A single histidine stands out at this binding site on Immunity protein 53, from Bacteroidota, surrounded by acidic loops and hydrophobic side chains. The binder is a 113-residue nanobody. Every structure and outcome here is computed rather than measured.

Target sequence (possibly one domain): MKKITVKEPITGETLVLLGQPEDYNGSQGWRIITPEKDSFVMIEQDGTWQVVDDEIHPEIVEAIGKALRTYARYNSLS

Starting nanobody: EVQLVESGGGVVQPGGSLRLSCVASRILTDDSSMAWYRQTPGNQRDWLATIGSGNKLTYADSVKGRFTVSRDNAKNTVYLQMNSLRPEDTALYYCRDIFKSYWGQGTLVTVSS

Structure prediction before any mutation:
């Protein structure tokens, strides 16, 4: 798992999440795990990040996606 | 699916107090992060206060010292105690899960003489 540190876009508070590469219907995705141990899957499609199995605030999805962008690309090439 | 129900709003005179409640449809724990927002017509929702993991409390400068956030996990409820209310506090008040993009209908607070 990868520790992901994200600044909450509205409050500026630091959030610490865990990320794990996960296949979603044949595509490379990321399972994001919150401090509450809840989780959701993000995929990058056409330059934008989407959550495929939950309804997550778009602003936090974008912030997480920026933190993942380099790692998502490198992990999918391994 | 998470649902949030805000209540406790009403009409109050300047200098008065109200306590708002937000009941979640899920189990809240000390690791849950919940926030209060308010909205006036034609504006975006403004952040007011957060109760975060480990019960860490943070407040926007506009309400610090007047508003207090707390929670009762046994009741799946977050509270906003509002004191020293001013006419500019008139708004529709919402609670929010930091992650889940659900909004309740809100509870209306009107501060007027």
């Amino acid at each position: 798992m990868k520790k992901i540190t994200v600044k909450e876009p509205i409050t500026g508070e630091t959030l610490v999440l865990l990320g794990q590469p996960e296949d979603y219907n044949g595509s490379q995705g990321w399972r994001i795990i919150t401090p509450e141990k809840d989780s959701f899957v993000m995929i990058e499609q056409d330059g934008t990040w989407q959550v495929v199995d939950d309804e997550i605030h778009p602003e936090i999805v974008e912030a997480i996606g920026k933190a993942l962008r380099t790692y998502a690309r490198y992990n999918s090439l391994s | 699916e998470v649902q949030l129900v805000e209540s406790g709003g009403g009409v109050v005179q300047p200098g008065g107090s109200l306590r708002l409640s937000c009941v979640a449809s899920r189990i809240l724990t000390d690791d849950s992060s919940m926030a209060w927002y308010r909205q006036t017509p034609g504006n975006q929702r403004d952040w007011l206060a957060t109760i975060g993991s480990g019960n860490k409390l943070t407040y926007a400068d506009s309400v610090k010292g007047r508003f207090t956030v707390s929670r009762d996990n046994a009741k799946n409820t977050v509270y906003l105690q509002m004191n020293s209310l001013r006419p500019e506090d008139t708004a529709l008040y919402y609670c929010r899960d930091i992650f889940k993009s659900y909004w309740g209908q809100g509870t209306l607070v009107t501060v007027s003489s």

Numbering is sequential along each chain, with no antibody scheme. Initially, the binder's CDR3 loop runs along target His57, its Phe99 lies against Leu15, Leu17, Thr34, Pro35 and Ile60, and CDR1 meets Glu36. Each variant is compared with the parent, the best design so far.

## Variant 1: all three loops

With isoleucine in place of Leu28 and phenylalanine in place of Ser33 (CDR1), asparagine in place of Thr58 (CDR2) and valine in place of Ser101 (CDR3), where does the variant land relative to the starting design?

Result: Above it in predicted binding, becoming the parent. Two previously idle positions engage the target: Phe33 rests on Glu8, Glu13 and Leu15, while Asn58 touches Thr11 and hydrogen-bonds to Glu13. Val101 keeps serine's contacts, and position 28 still has no steady partner. No single change can be credited.

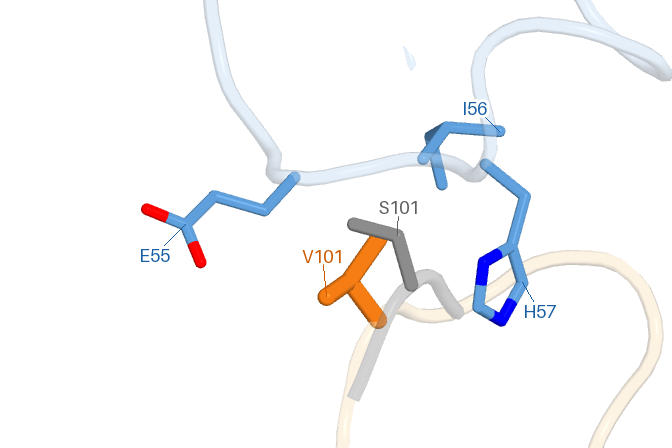
Valine in place of Ser101 beside target Glu55, Ile56 and His57, with the old side chain gray, the new orange and the target blue. Here and below, any dashes link polar atoms that lie close in one sampled model; the text counts only contacts that most of the models share.

## Variant 2: position 58

What's the verdict on leucine in place of Asn58?

Result: Unfavourable, with weaker predicted binding. Leucine still touches target Thr11 but cannot hydrogen-bond to Glu13. A new salt bridge from binder Lys56 to Glu13 apparently fails to compensate.

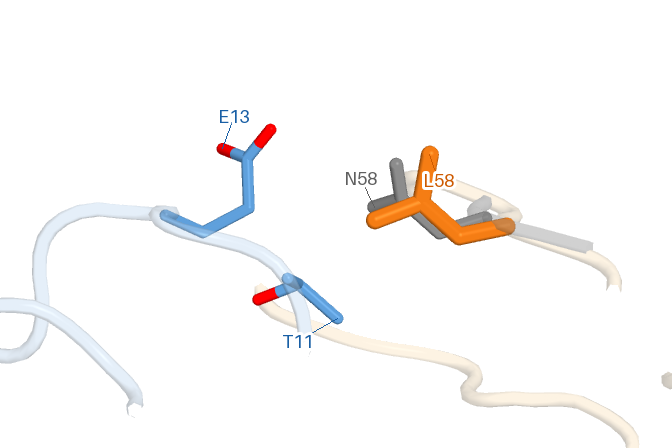
Leucine in place of Asn58, with target Thr11 and Glu13.

## Variant 3: position 96

With tyrosine in place of Arg96 in CDR3, is predicted binding stronger or weaker?

Result: Stronger, and this becomes the parent. Arginine's salt bridge to target Glu59 and hydrogen bond to His57 disappear, but the ring keeps contact with His57 and reaches Ile10. Covering that hydrophobic side chain may be worth more than the charge pair.

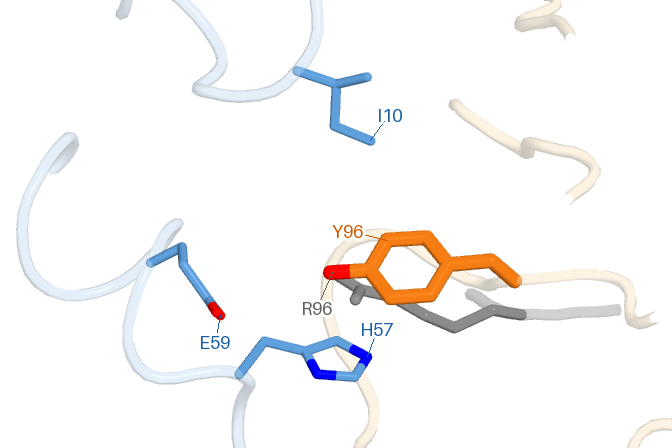
Tyrosine in place of Arg96, with target Ile10, His57 and Glu59.

## Variant 4: position 97

What happens to affinity with phenylalanine in place of Asp97 in CDR3?

Result: Predicted affinity falls. The change removes a negative charge near target Glu36 and preserves the backbone hydrogen bond to His57, yet the ring gains no packing. Binder Asn58 loses its bond to Glu13 and Tyr96 leaves Ile10, suggesting that the bulk unsettles other contacts.

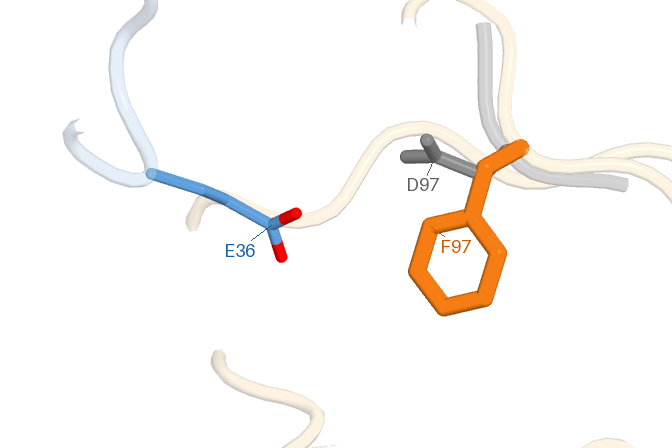
Phenylalanine in place of Asp97, with target Glu36.

## Variant 5: position 101

Which bin takes proline in place of Val101: stronger binder, weaker binder or no change?

Result: No appreciable change is predicted, so valine stays. Lacking a backbone NH, proline loses the hydrogen bond to target Glu55, but it still lies against Glu55, Ile56 and His57. That bond seems dispensable while the packing holds.

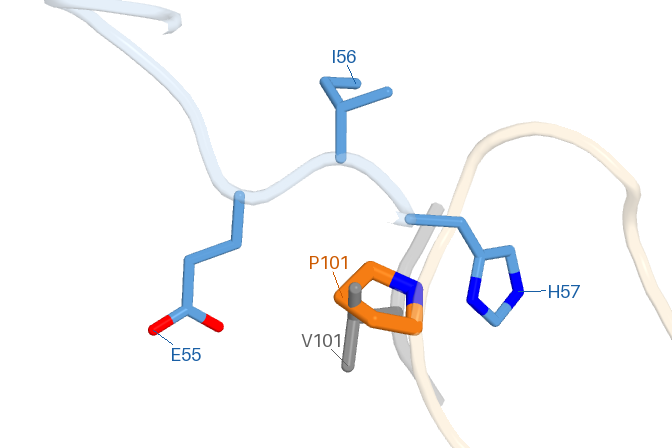
Proline in place of Val101, with target Glu55, Ile56 and His57.

## Variant 6: positions 32, 33, 58 and 101

What is the combined impact of threonine in place of Ser32, proline in place of Phe33, threonine in place of Asn58 and alanine in place of Val101?

Result: Strongly negative, the prediction says. No reliable binding arrangement emerges. The parent's residues here contact target Glu36, Glu8, Glu13 and the Glu55–His57 loop, so the blame cannot be divided.

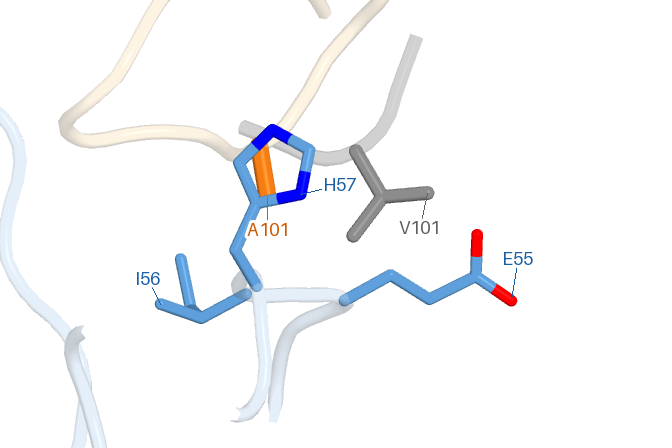
Alanine in place of Val101, laid onto the earlier design's pose, with target Glu55, Ile56 and His57.

## Variant 7: position 32

With asparagine in place of Ser32 in CDR1, where does the variant land?

Result: Far below the parent in predicted binding. Serine hydrogen-bonds to target Glu36. Asparagine can donate such bonds too, yet the model cannot place this variant confidently, so polarity alone seems insufficient.

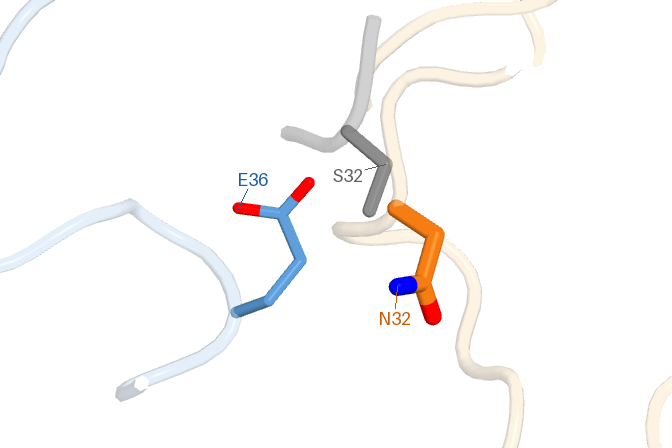
Asparagine in place of Ser32, with target Glu36.

## Variant 8: CDR1 and CDR2

What's the verdict on lysine in place of Arg26, tyrosine in place of Ile27, histidine in place of Thr29 and arginine in place of Lys56?

Result: Unfavourable, with weaker modelled binding. Lys26 and Arg56 preserve the salt bridges to target Glu36 and Glu13, Tyr27 only grazes Glu36, and His29 adds a hydrogen bond to Pro35's backbone. Binder Ile98 and Lys100 lose packing against Ile60 and Asp38, but the contacts offer no clear culprit.

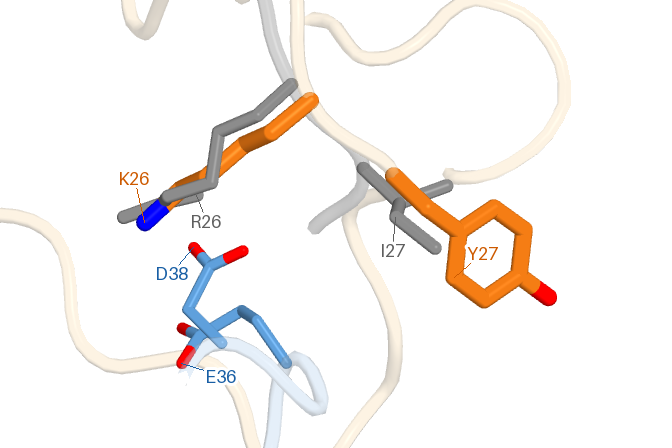
Lysine in place of Arg26 and tyrosine in place of Ile27, with target Glu36 and Asp38.

## Variant 9: position 32

With leucine in place of Ser32, is predicted binding stronger or weaker?

Result: Much weaker, with no dependable docking. Leucine adds bulk and lacks a hydroxyl for target Glu36, and either could matter.

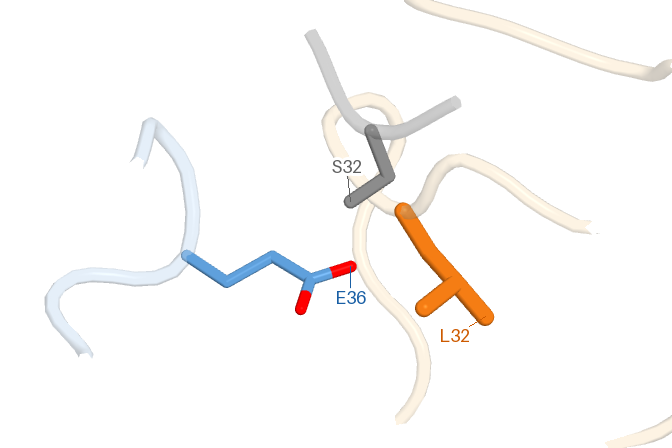
Leucine in place of Ser32, with target Glu36.

## Variant 10: position 32

What happens to affinity with methionine in place of Ser32?

Result: Predicted affinity falls sharply, and placement is again uncertain. Even a flexible side chain fails to replace serine beside target Glu36, suggesting a need for a small hydrogen-bond donor.

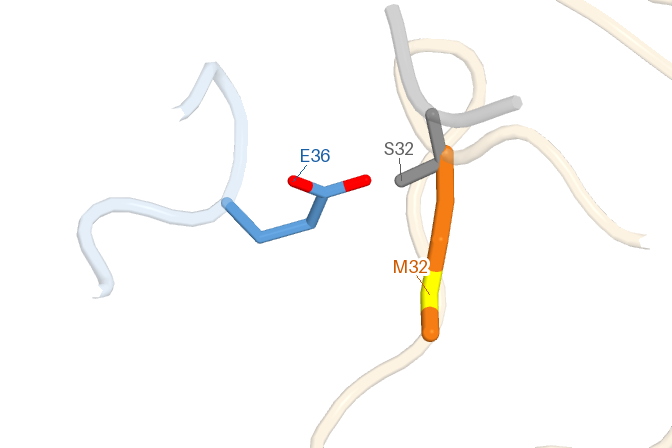
Methionine in place of Ser32, with target Glu36.

## Variant 11: position 101

Which bin takes serine in place of Val101: stronger, weaker or no change?

Result: Weaker binder, as modelled. Serine touches only target His57, losing the packing on Glu55 and Ile56 and the backbone hydrogen bond. Valine and proline probably fill this spot better, although serine did make those contacts in the starting design.

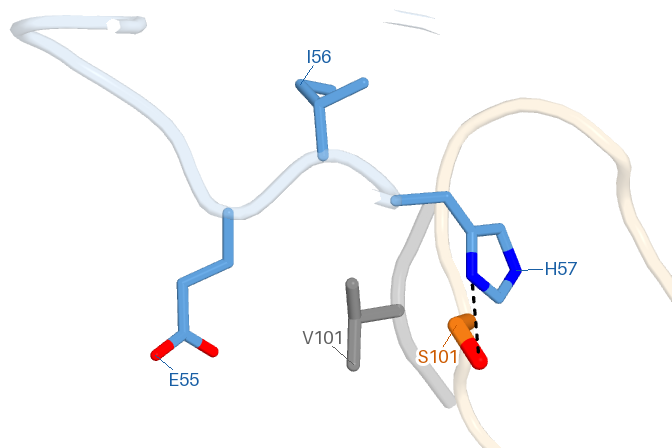
Serine in place of Val101, with target Glu55, Ile56 and His57.

## Variant 12: CDR1 and CDR3

What is the impact of glutamine in place of Arg26, alanine in place of Ser32, phenylalanine in place of Tyr96 and tyrosine in place of Phe99?

Result: Strongly negative, by prediction. Target Glu36 loses both a salt bridge and a hydrogen bond. Phe96 merely brushes Thr11 and His57, and Tyr99 no longer touches Pro35 or Phe40. Any of these losses could contribute.

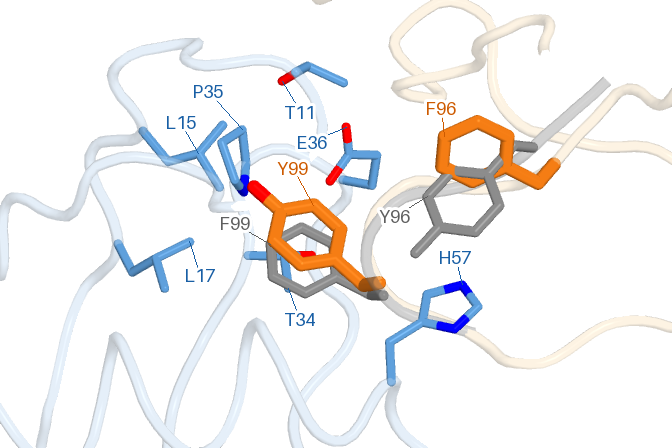
Tyrosine in place of Phe99 and phenylalanine in place of Tyr96, with target residues including Leu15, Leu17, Pro35 and His57.

## Variant 13: position 31

With methionine in place of Asp31 in CDR1, where does the variant land?

Result: Far below the parent, with no trustworthy complex predicted. Aspartate simply rests against target Pro35, which hardly explains so large a drop. It may help shape the loop.

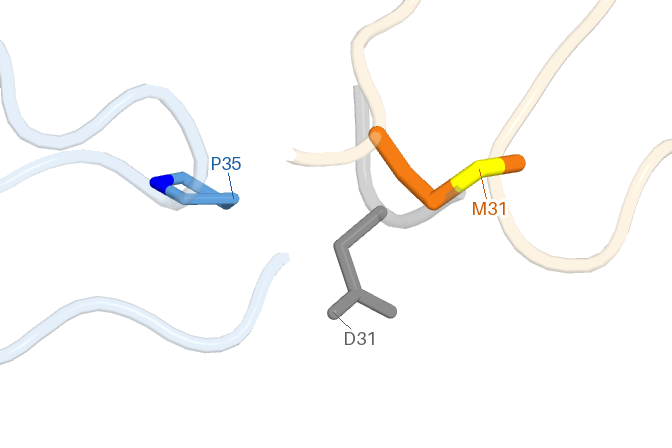
Methionine in place of Asp31, with target Pro35.

## Variant 14: position 33

What's the verdict on serine in place of Phe33?

Result: Very unfavourable, with much weaker predicted binding and no settled position on the target. The ring lies on target Glu8, and serine is probably too small to cover it. The starting design docks with serine here, so this dependence may reflect the other changes since.

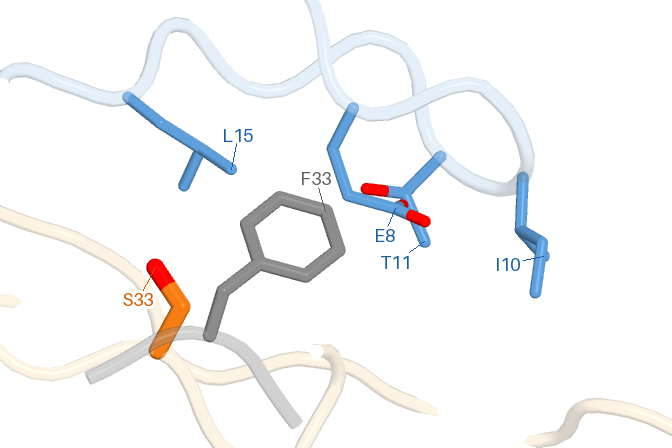
Serine in place of Phe33, with target Glu8, Ile10, Thr11 and Leu15.

## Variant 15: positions 26, 31, 58 and 96

With asparagine in place of Arg26, tyrosine in place of Asp31, glycine in place of Asn58 and aspartate in place of Tyr96, is predicted binding stronger or weaker?

Result: Weaker. Asn26 loses target Glu36, Tyr31 leaves Pro35, and Gly58 cannot bond to Glu13. Asp96 hydrogen-bonds to His57 but gives up Ile10. The individual effects cannot be separated, though the complex evidently can form without Asp31.

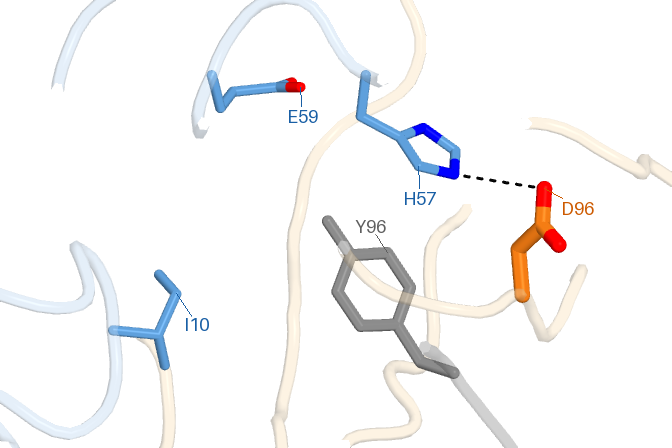
Aspartate in place of Tyr96, with target Ile10, His57 and Glu59.

## Variant 16: position 50

What happens to affinity with leucine in place of Thr50 in CDR2?

Result: Predicted affinity rises, and the change is kept. Threonine only skims target Ile10 and Thr11, whereas leucine settles against Thr11, and binder Phe33 regains Leu15. The longer nonpolar side chain plausibly fills a gap.

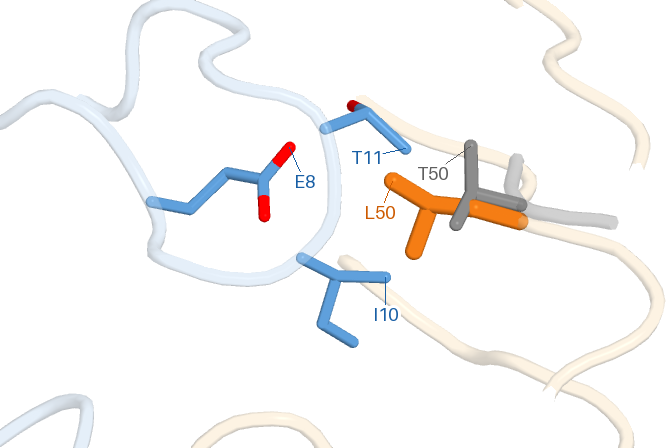
Leucine in place of Thr50, with target Glu8, Ile10 and Thr11.

## The resulting design

Variant 16 is the best overall, carrying Ile28, Phe33, Leu50, Asn58, Tyr96 and Val101. Its interface is modelled confidently, and it is predicted to bind far better than the start.

Final sequence: EVQLVESGGGVVQPGGSLRLSCVASRIITDDSFMAWYRQTPGNQRDWLALIGSGNKLNYADSVKGRFTVSRDNAKNTVYLQMNSLRPEDTALYYCYDIFKVYWGQGTLVTVSS

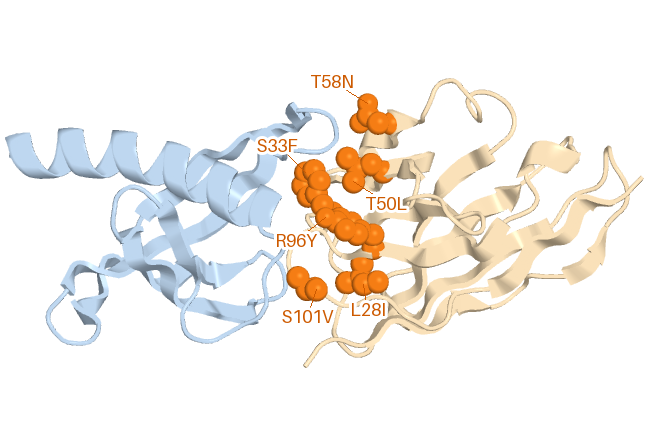
The final complex, target pale blue and binder pale orange, with side chains that differ from the start as orange spheres.

## What this target wants

The predictions favour close packing across the target's Glu8–Leu15 stretch, from binder Phe33, Leu50, Tyr96 and framework Trp47. In CDR3, backbone hydrogen bonds hold target His57, position 101 suits valine or proline, and Phe99 covers the hydrophobic patch, although it is never varied alone.

At the acidic edges, the predictions favour serine at binder position 32 for Glu36 and asparagine at 58 for Glu13. Binder Arg26, Lys56 and Lys100 supply salt bridges whose individual worth is untested.

The changes they discourage are enlarging Ser32, shrinking Phe33, and placing methionine at 31, leucine at 58, phenylalanine at 97 or serine at 101. Charge alone is a poor guide: giving up Arg96's salt bridge for tyrosine improves predicted binding, while trading Asp97's like charge for phenylalanine weakens it.